Researcher: The target is a pectinesterase inhibitor domain-containing protein, with this sequence: MSSSITVSLIFFLLSLGSTSSLPSKRSGYVQNACSVTHYQNLCVQSLAPFSSVAKNSPSKWARAGVSVAISDNKDVLRSLLRMRRSAFGKRDRVALSDCRELLQDSLDNLHKSLAVLRTLRAGEFQEQMSDLATWLSTALTDKDTCLDGFEKTSAKSAMVRMIRRRVTTSMYMSSISLALLNKLAANGL

The starting minibinder is: RYFLAIYLIFRQKKKLFIRQKKRGSFNEDRFFSLLKNLEIFENVDEKSLYDDFEKVMRVLERSE

Folding the sequences together gives this model.
Amino acid sequence: MSSSITVSLIFFLLSLGSTSSLPSKRSGYVQNACSVTHYQNLCVQSLAPFSSVAKNSPSKWARAGVSVAISDNKDVLRSLLRMRRSAFGKRDRVALSDCRELLQDSLDNLHKSLAVLRTLRAGEFQEQMSDLATWLSTALTDKDTCLDGFEKTSAKSAMVRMIRRRVTTSMYMSSISLALLNKLAANGL
Amino acid sequence: RYFLAIYLIFRQKKKLFIRQKKRGSFNEDRFFSLLKNLEIFENVDEKSLYDDFEKVMRVLERSE
Repeated sequence: MSSSITVSLIFFLLSLGSTSSLPSKRSGYVQNACSVTHYQNLCVQSLAPFSSVAKNSPSKWARAGVSVAISDNKDVLRSLLRMRRSAFGKRDRVALSDCRELLQDSLDNLHKSLAVLRTLRAGEFQEQMSDLATWLSTALTDKDTCLDGFEKTSAKSAMVRMIRRRVTTSMYMSSISLALLNKLAANGL
Repeated sequence: RYFLAIYLIFRQKKKLFIRQKKRGSFNEDRFFSLLKNLEIFENVDEKSLYDDFEKVMRVLERSE
């Protein structure tokens, strides 16, 4: 215990005091933005490229989060559409069909969200935040509903495990976007 | 209160939700936990949220 704590403290202090460079402004921006999310590592990894544009702007971070969620949702939906129904048992074929529909619904809600985030208006702000919150919550819960459709015993299927992994990550991206939206709503325009 | 917000989350997927519930693949307690942690319900009265969630579930179940 003491040796591990001592080494960690010394290493931390040396990083702050002895290096010729501090963490870049880009690194600080995304870490600060992601601090309000439940998935900070995923948030930082996914949104780091937006640091120079978004900086300290809650509205730009919310746009970035939704943009990445859209890209991910499209990739997952494309993967689902390419899967052969014959690879699944009877109930899981229904589940796959449901998931395709749900990820399309999720994508539609994310697109509406991005469109509004690009046109925020002070006079409409509360209504815009309410609509965005509903749409992002719908997108998130669509992914949860997709996962609920697969039978418990389907965990043995490599294909079902892949679906669960990809859709779960996509659900996390919707959660990140919703947290960034909530920060925007609290901040005001 | 929370009823309209919860209902709107289900509006476009109502038929699919009913189908899943009939199959026994919808976990109501887990879904409520998901709702409780949504950012749109931050600083919420959990009891009021649960009551409105149950009302929405009953409304969805009665409609075909």

Modeller: All structures and binding effects here are computed predictions, not measurements.

Researcher: Take I9F+K13Q, in the binder's first helix. I9 rests on target S137 and T141, while K13 touches target L102, hydrogen-bonds to T141 and forms a salt bridge with D142. Is the variant predicted to bind more tightly or more loosely than the start?

Modeller: More loosely, with no reliable bound pose. Glutamine cannot keep the salt bridge and phenylalanine may crowd its site, but their effects can't be separated.

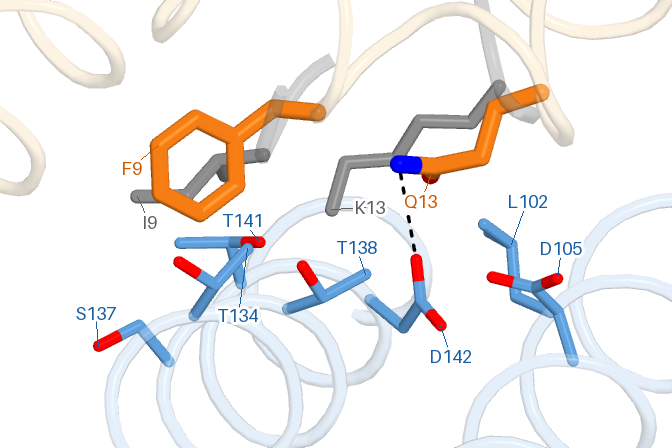
I9F+K13Q near target S137, T141 and D142, with old side chains gray, new ones orange and target residues blue. These views use one predicted model apiece and draw its polar contacts as dashes; some don't hold up in repeat predictions, and the text doesn't count them.

Researcher: K13A+R19Y replaces that same lysine and binder R19, which pairs with target D98 from the same helix. Does it leave predicted binding unchanged?

Modeller: No, binding goes down, and the binder's placement is uncertain. Removing positive charges that face acidic target residues is a plausible cause.

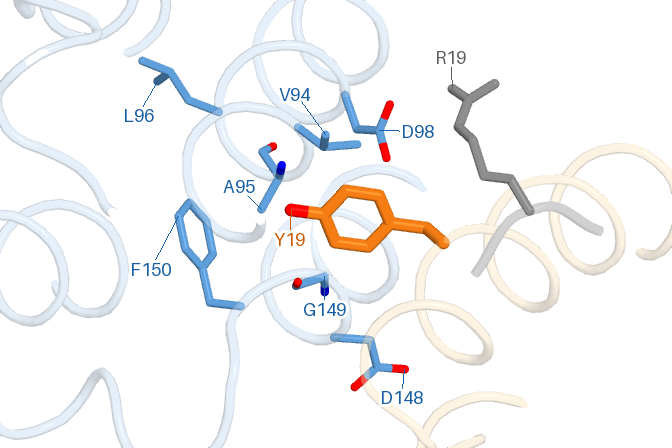
R19Y, with the variant laid onto the earlier pose, near target V94, A95 and D98.

Researcher: Binder R23, in the first helix, also pairs with target D98, and binder L34, in the second, lies against target L140 and D144. Would R23I+L34N be expected to bind less well than the running best?

Modeller: Yes, less well, so the start remains the running best. No dependable pose emerges. The cost could come from losing the charge pair, putting a polar amide against the target's leucine, or both.

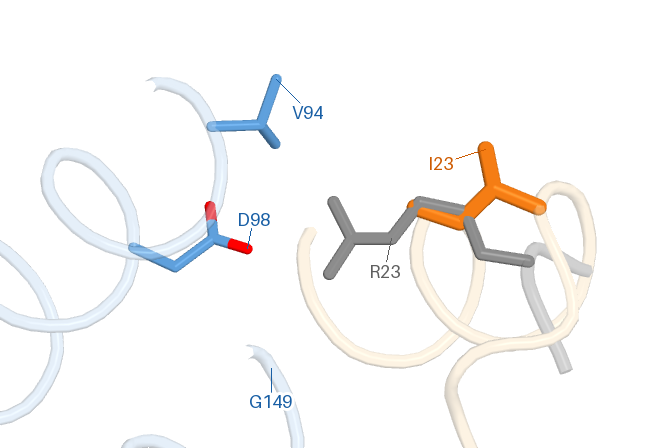
R23I beside target V94, D98 and G149.

Researcher: Binder F26, in a loop, grazes target D148, and binder F31, in the second helix, sits on target T141. Does F26I+F31M retain less predicted affinity?

Modeller: No, about the same, and it isn't kept. Neither new side chain holds a steady target contact. Binder K13 gains packing while binder R23 loses its salt bridge. The aromatic rings seem dispensable.

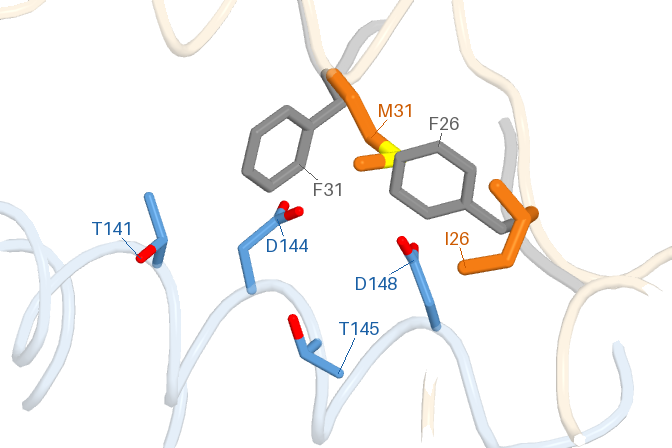
F26I+F31M near target T141, D144, T145 and D148.

Researcher: In the binder's first helix, K15 has no lasting target contact, and Q20 hydrogen-bonds to the backbone of target T145. Is K15R+Q20M harmful or helpful?

Modeller: Very helpful, the prediction says, and it becomes the running best. M20 packs against target D98 and T145, while R15 makes no steady contact. Binder K13 gains a salt bridge to target D105, though binder I9 loses packing. Methionine's flexible, nonpolar chain may fit this surface better than an amide, but neither edit is tested alone.

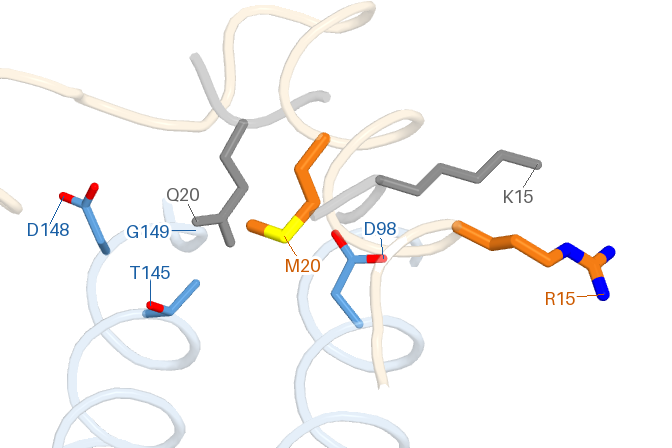
K15R+Q20M with target D98, T145, D148 and G149.

Researcher: Binder Q12, in the first helix, only brushes target D105. Relative to the running best, is Q12S a tighter or a looser binder?

Modeller: Tighter, by prediction, and the edit is carried forward. S12 hydrogen-bonds to target D105, although binder M20 slips off target D98. The short serine probably places its hydroxyl at a distance that suits the carboxylate.

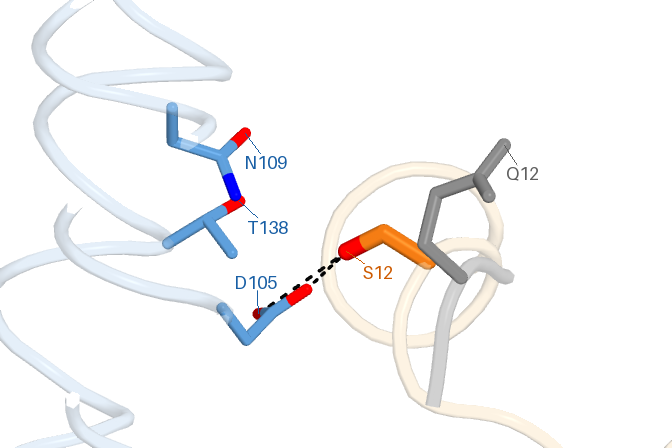
Q12S beside target D105, N109 and T138.

Researcher: S12R replaces the serine that now bonds to target D105. Does it leave binding unchanged?

Modeller: No, predicted binding goes down, so serine stays. Arginine might seem a natural partner for aspartate, but R12 ends up near the positive target K112. It likely overshoots, trading a hydrogen bond for repulsion.

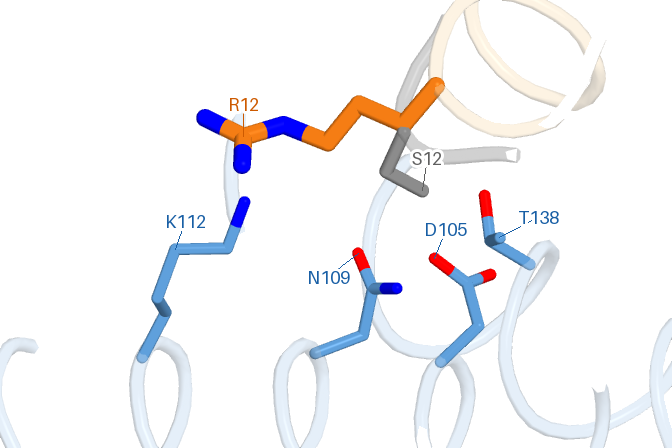
S12R near target D105, N109 and K112.

Researcher: Binder L8, in the first helix, leans on target T134. Would L8I bind less well than the running best?

Modeller: No, it is predicted to bind about as well, and leucine stays. I8 still touches target T134, with small contact shifts elsewhere. This spot seems to accept either branched hydrophobic shape.

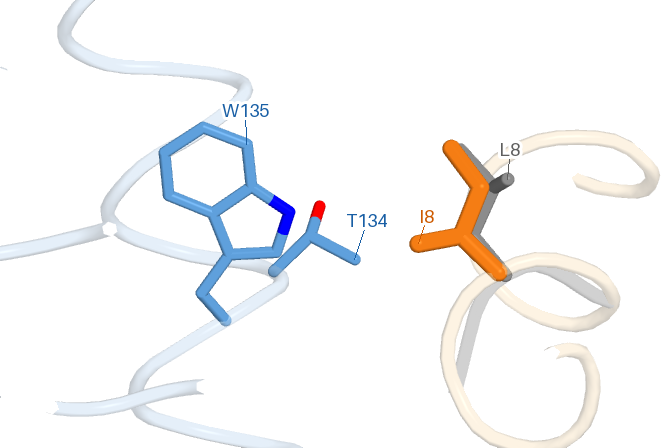
L8I beside target T134 and W135.

Researcher: Binder I9 now only skims target T134, S137, T138 and T141, while the binder's loop residue L38 rests on target L140 and T141. Does I9M+L38F retain less affinity?

Modeller: Yes, its computed affinity is lower. M9 settles against target S137, T138 and T141, and F38 against target L140 and S175, but binder R30 loses its salt bridge to target D148. The new side chains may gain local packing at the expense of the wider fit.

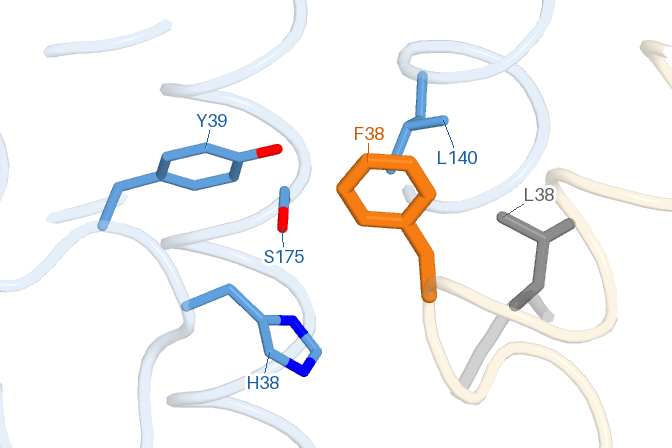
L38F, with the old binder laid onto the new pose, near target Y39, L140 and S175.

Researcher: Binder S12 hydrogen-bonds to target D105, and binder R19 now pairs with target E101. Is S12H+R19Y harmful or helpful?

Modeller: Very harmful, according to the prediction. H12 hardly reaches target D105, and Y19 finds no stable partner. Losing both polar links to this acidic stretch probably explains the drop, though each edit's share is unknown.

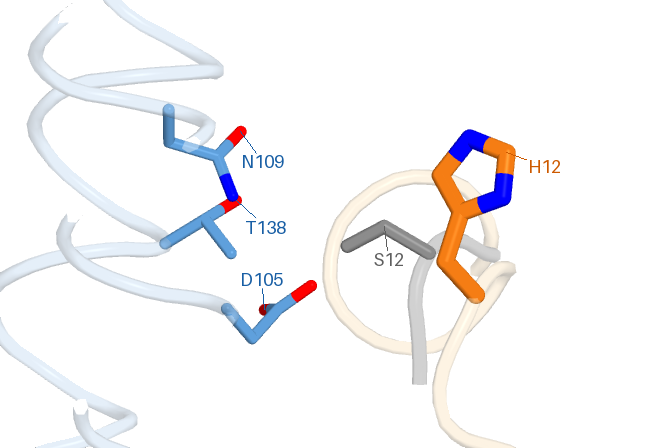
S12H beside target D105, N109 and T138.

Researcher: Consider L38F alone, replacing the binder leucine on target L140 and T141. Is that variant tighter or looser than the running best?

Modeller: Looser, as modelled. F38 touches target Y39, L140 and S175 but not T141. Binder K13 loses its salt bridge to target D105, and binder E39 comes off target L178. Phenylalanine is thus unfavorable by itself, perhaps because its bulk shifts the binder.

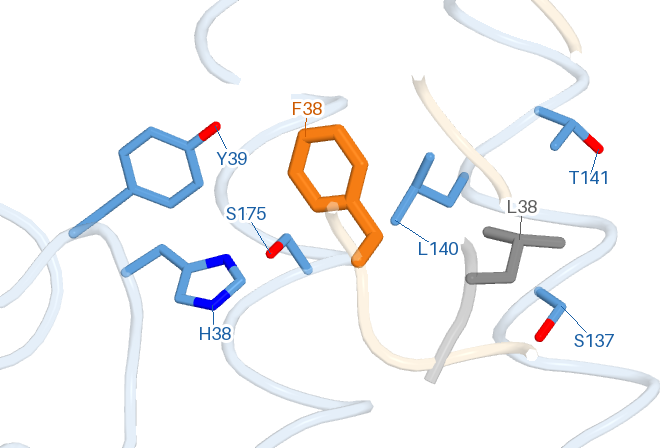
L38F among target Y39, L140, T141 and S175.

Researcher: In the same binder loop, I40 lies against target A133 and L178. Does I40A leave binding unchanged?

Modeller: No, predicted binding falls sharply. A40 keeps no steady contact, and its binder neighbors L38 and E39 also lose some packing. Isoleucine probably anchors the loop on a hydrophobic patch that alanine is too short to reach.

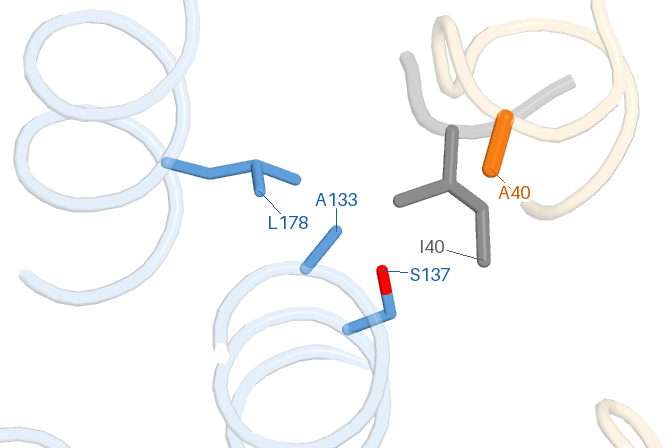
I40A near target A133, S137 and L178.

Researcher: Binder L16, in the first helix, contacts target D98, E101 and L102, and binder F31 sits on target T141. Would L16V+F31L bind less well?

Modeller: No, it is predicted to bind better, and becomes the running best. V16 keeps target D98 and L102, while L31 has no lasting contact. Binder I9 and F10 now pack against target T141, though some contacts elsewhere go. Smaller side chains may let the first helix seat better, but neither edit can take sole credit.

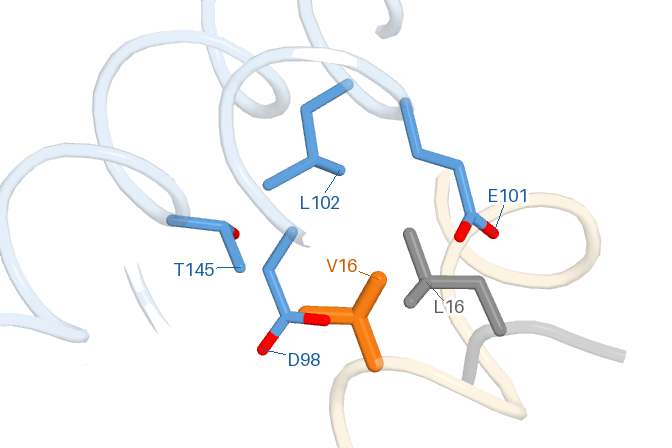
L16V beside target D98, E101 and L102.

Researcher: Binder K13 now lies against target L102, hydrogen-bonds to target T141 and the T138 backbone, and pairs with target D142. Does K13P retain less affinity than the running best?

Modeller: Yes, it is expected to retain less. P13 touches target D105 and D142 but makes none of lysine's polar bonds. That loss is the likely cause, and proline may also strain the helix because it lacks a backbone amide hydrogen.

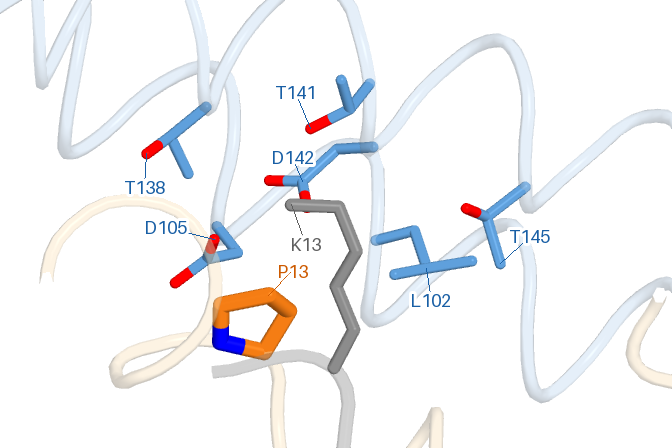
K13P near target L102, T138, T141 and D142.

Researcher: K13P+E54K replaces that same lysine along with E54, which sits in the binder's third helix without a steady target contact. Is it harmful or helpful?

Modeller: Harmful to predicted binding. P13 rests on target D105, T138 and D142, and K54 doesn't engage the target. A positive charge added elsewhere apparently cannot replace one positioned at the interface.

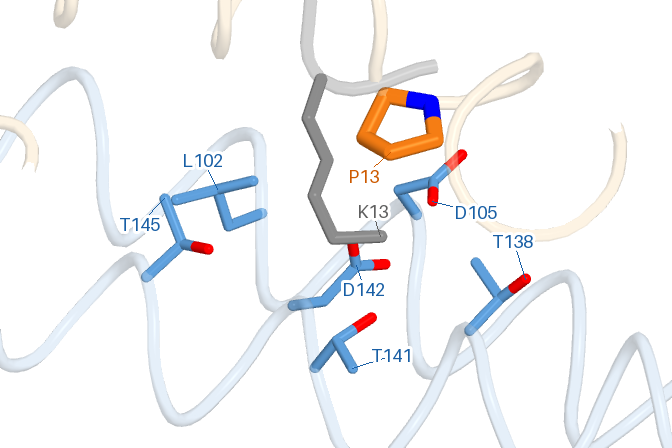
K13P with target D105, T138 and D142.

Researcher: Binder R58, also in the third helix, has no persistent target contact. Is R58E a tighter or a looser binder?

Modeller: Neither; predicted affinity roughly matches the running best, and the edit isn't kept. E58 also makes no steady contact, so the charge reversal is probably too remote to matter.

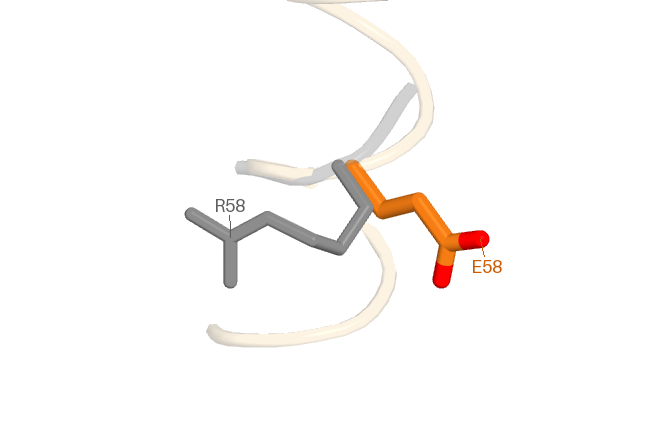
R58E, with no target residue close enough to be drawn.

Researcher: Which design is best overall?

Modeller: The one carrying Q12S+K15R+L16V+Q20M+F31L, predicted to bind far better than the start, with a confidently modelled interface. Its sequence is: RYFLAIYLIFRSKKRVFIRMKKRGSFNEDRLFSLLKNLEIFENVDEKSLYDDFEKVMRVLERSE

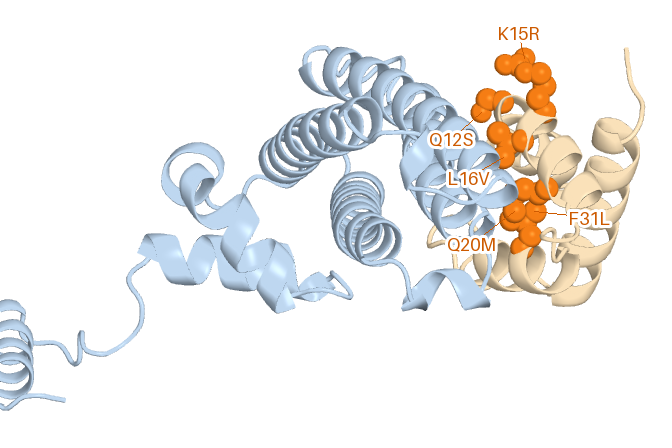
The whole final complex, with the target pale blue, the binder pale orange and side chains that differ from the start as orange spheres.

Researcher: What does this target want from a binder?

Modeller: The predictions favor positive side chains placed against its acidic helices. In the best design, binder K13 pairs with target D142, R15 with target E101, R19 with target D98 and E101, R23 with target D98, and R30 with target D144 and D148. Binder position 12 favors a small hydrogen-bonding residue, serine, facing target D105.

They also favor nonpolar side chains of matched size: binder I40 on target A133, L38 on target L140 and T141, and L34 on target T141 and D144. Binder M20 on target T145 and V16 on target L102 fit this picture, though each arrives with a second edit. Binder position 8 takes leucine or isoleucine, and positions 26 and 31 seem not to need rings.

On the binder, the predictions argue against shrinking I40 to alanine, or placing phenylalanine at 38, arginine at 12 or proline at 13. Variants that strip the charge from R19 or R23 also fare worse, though always alongside another edit, so keeping those arginines is the safer choice.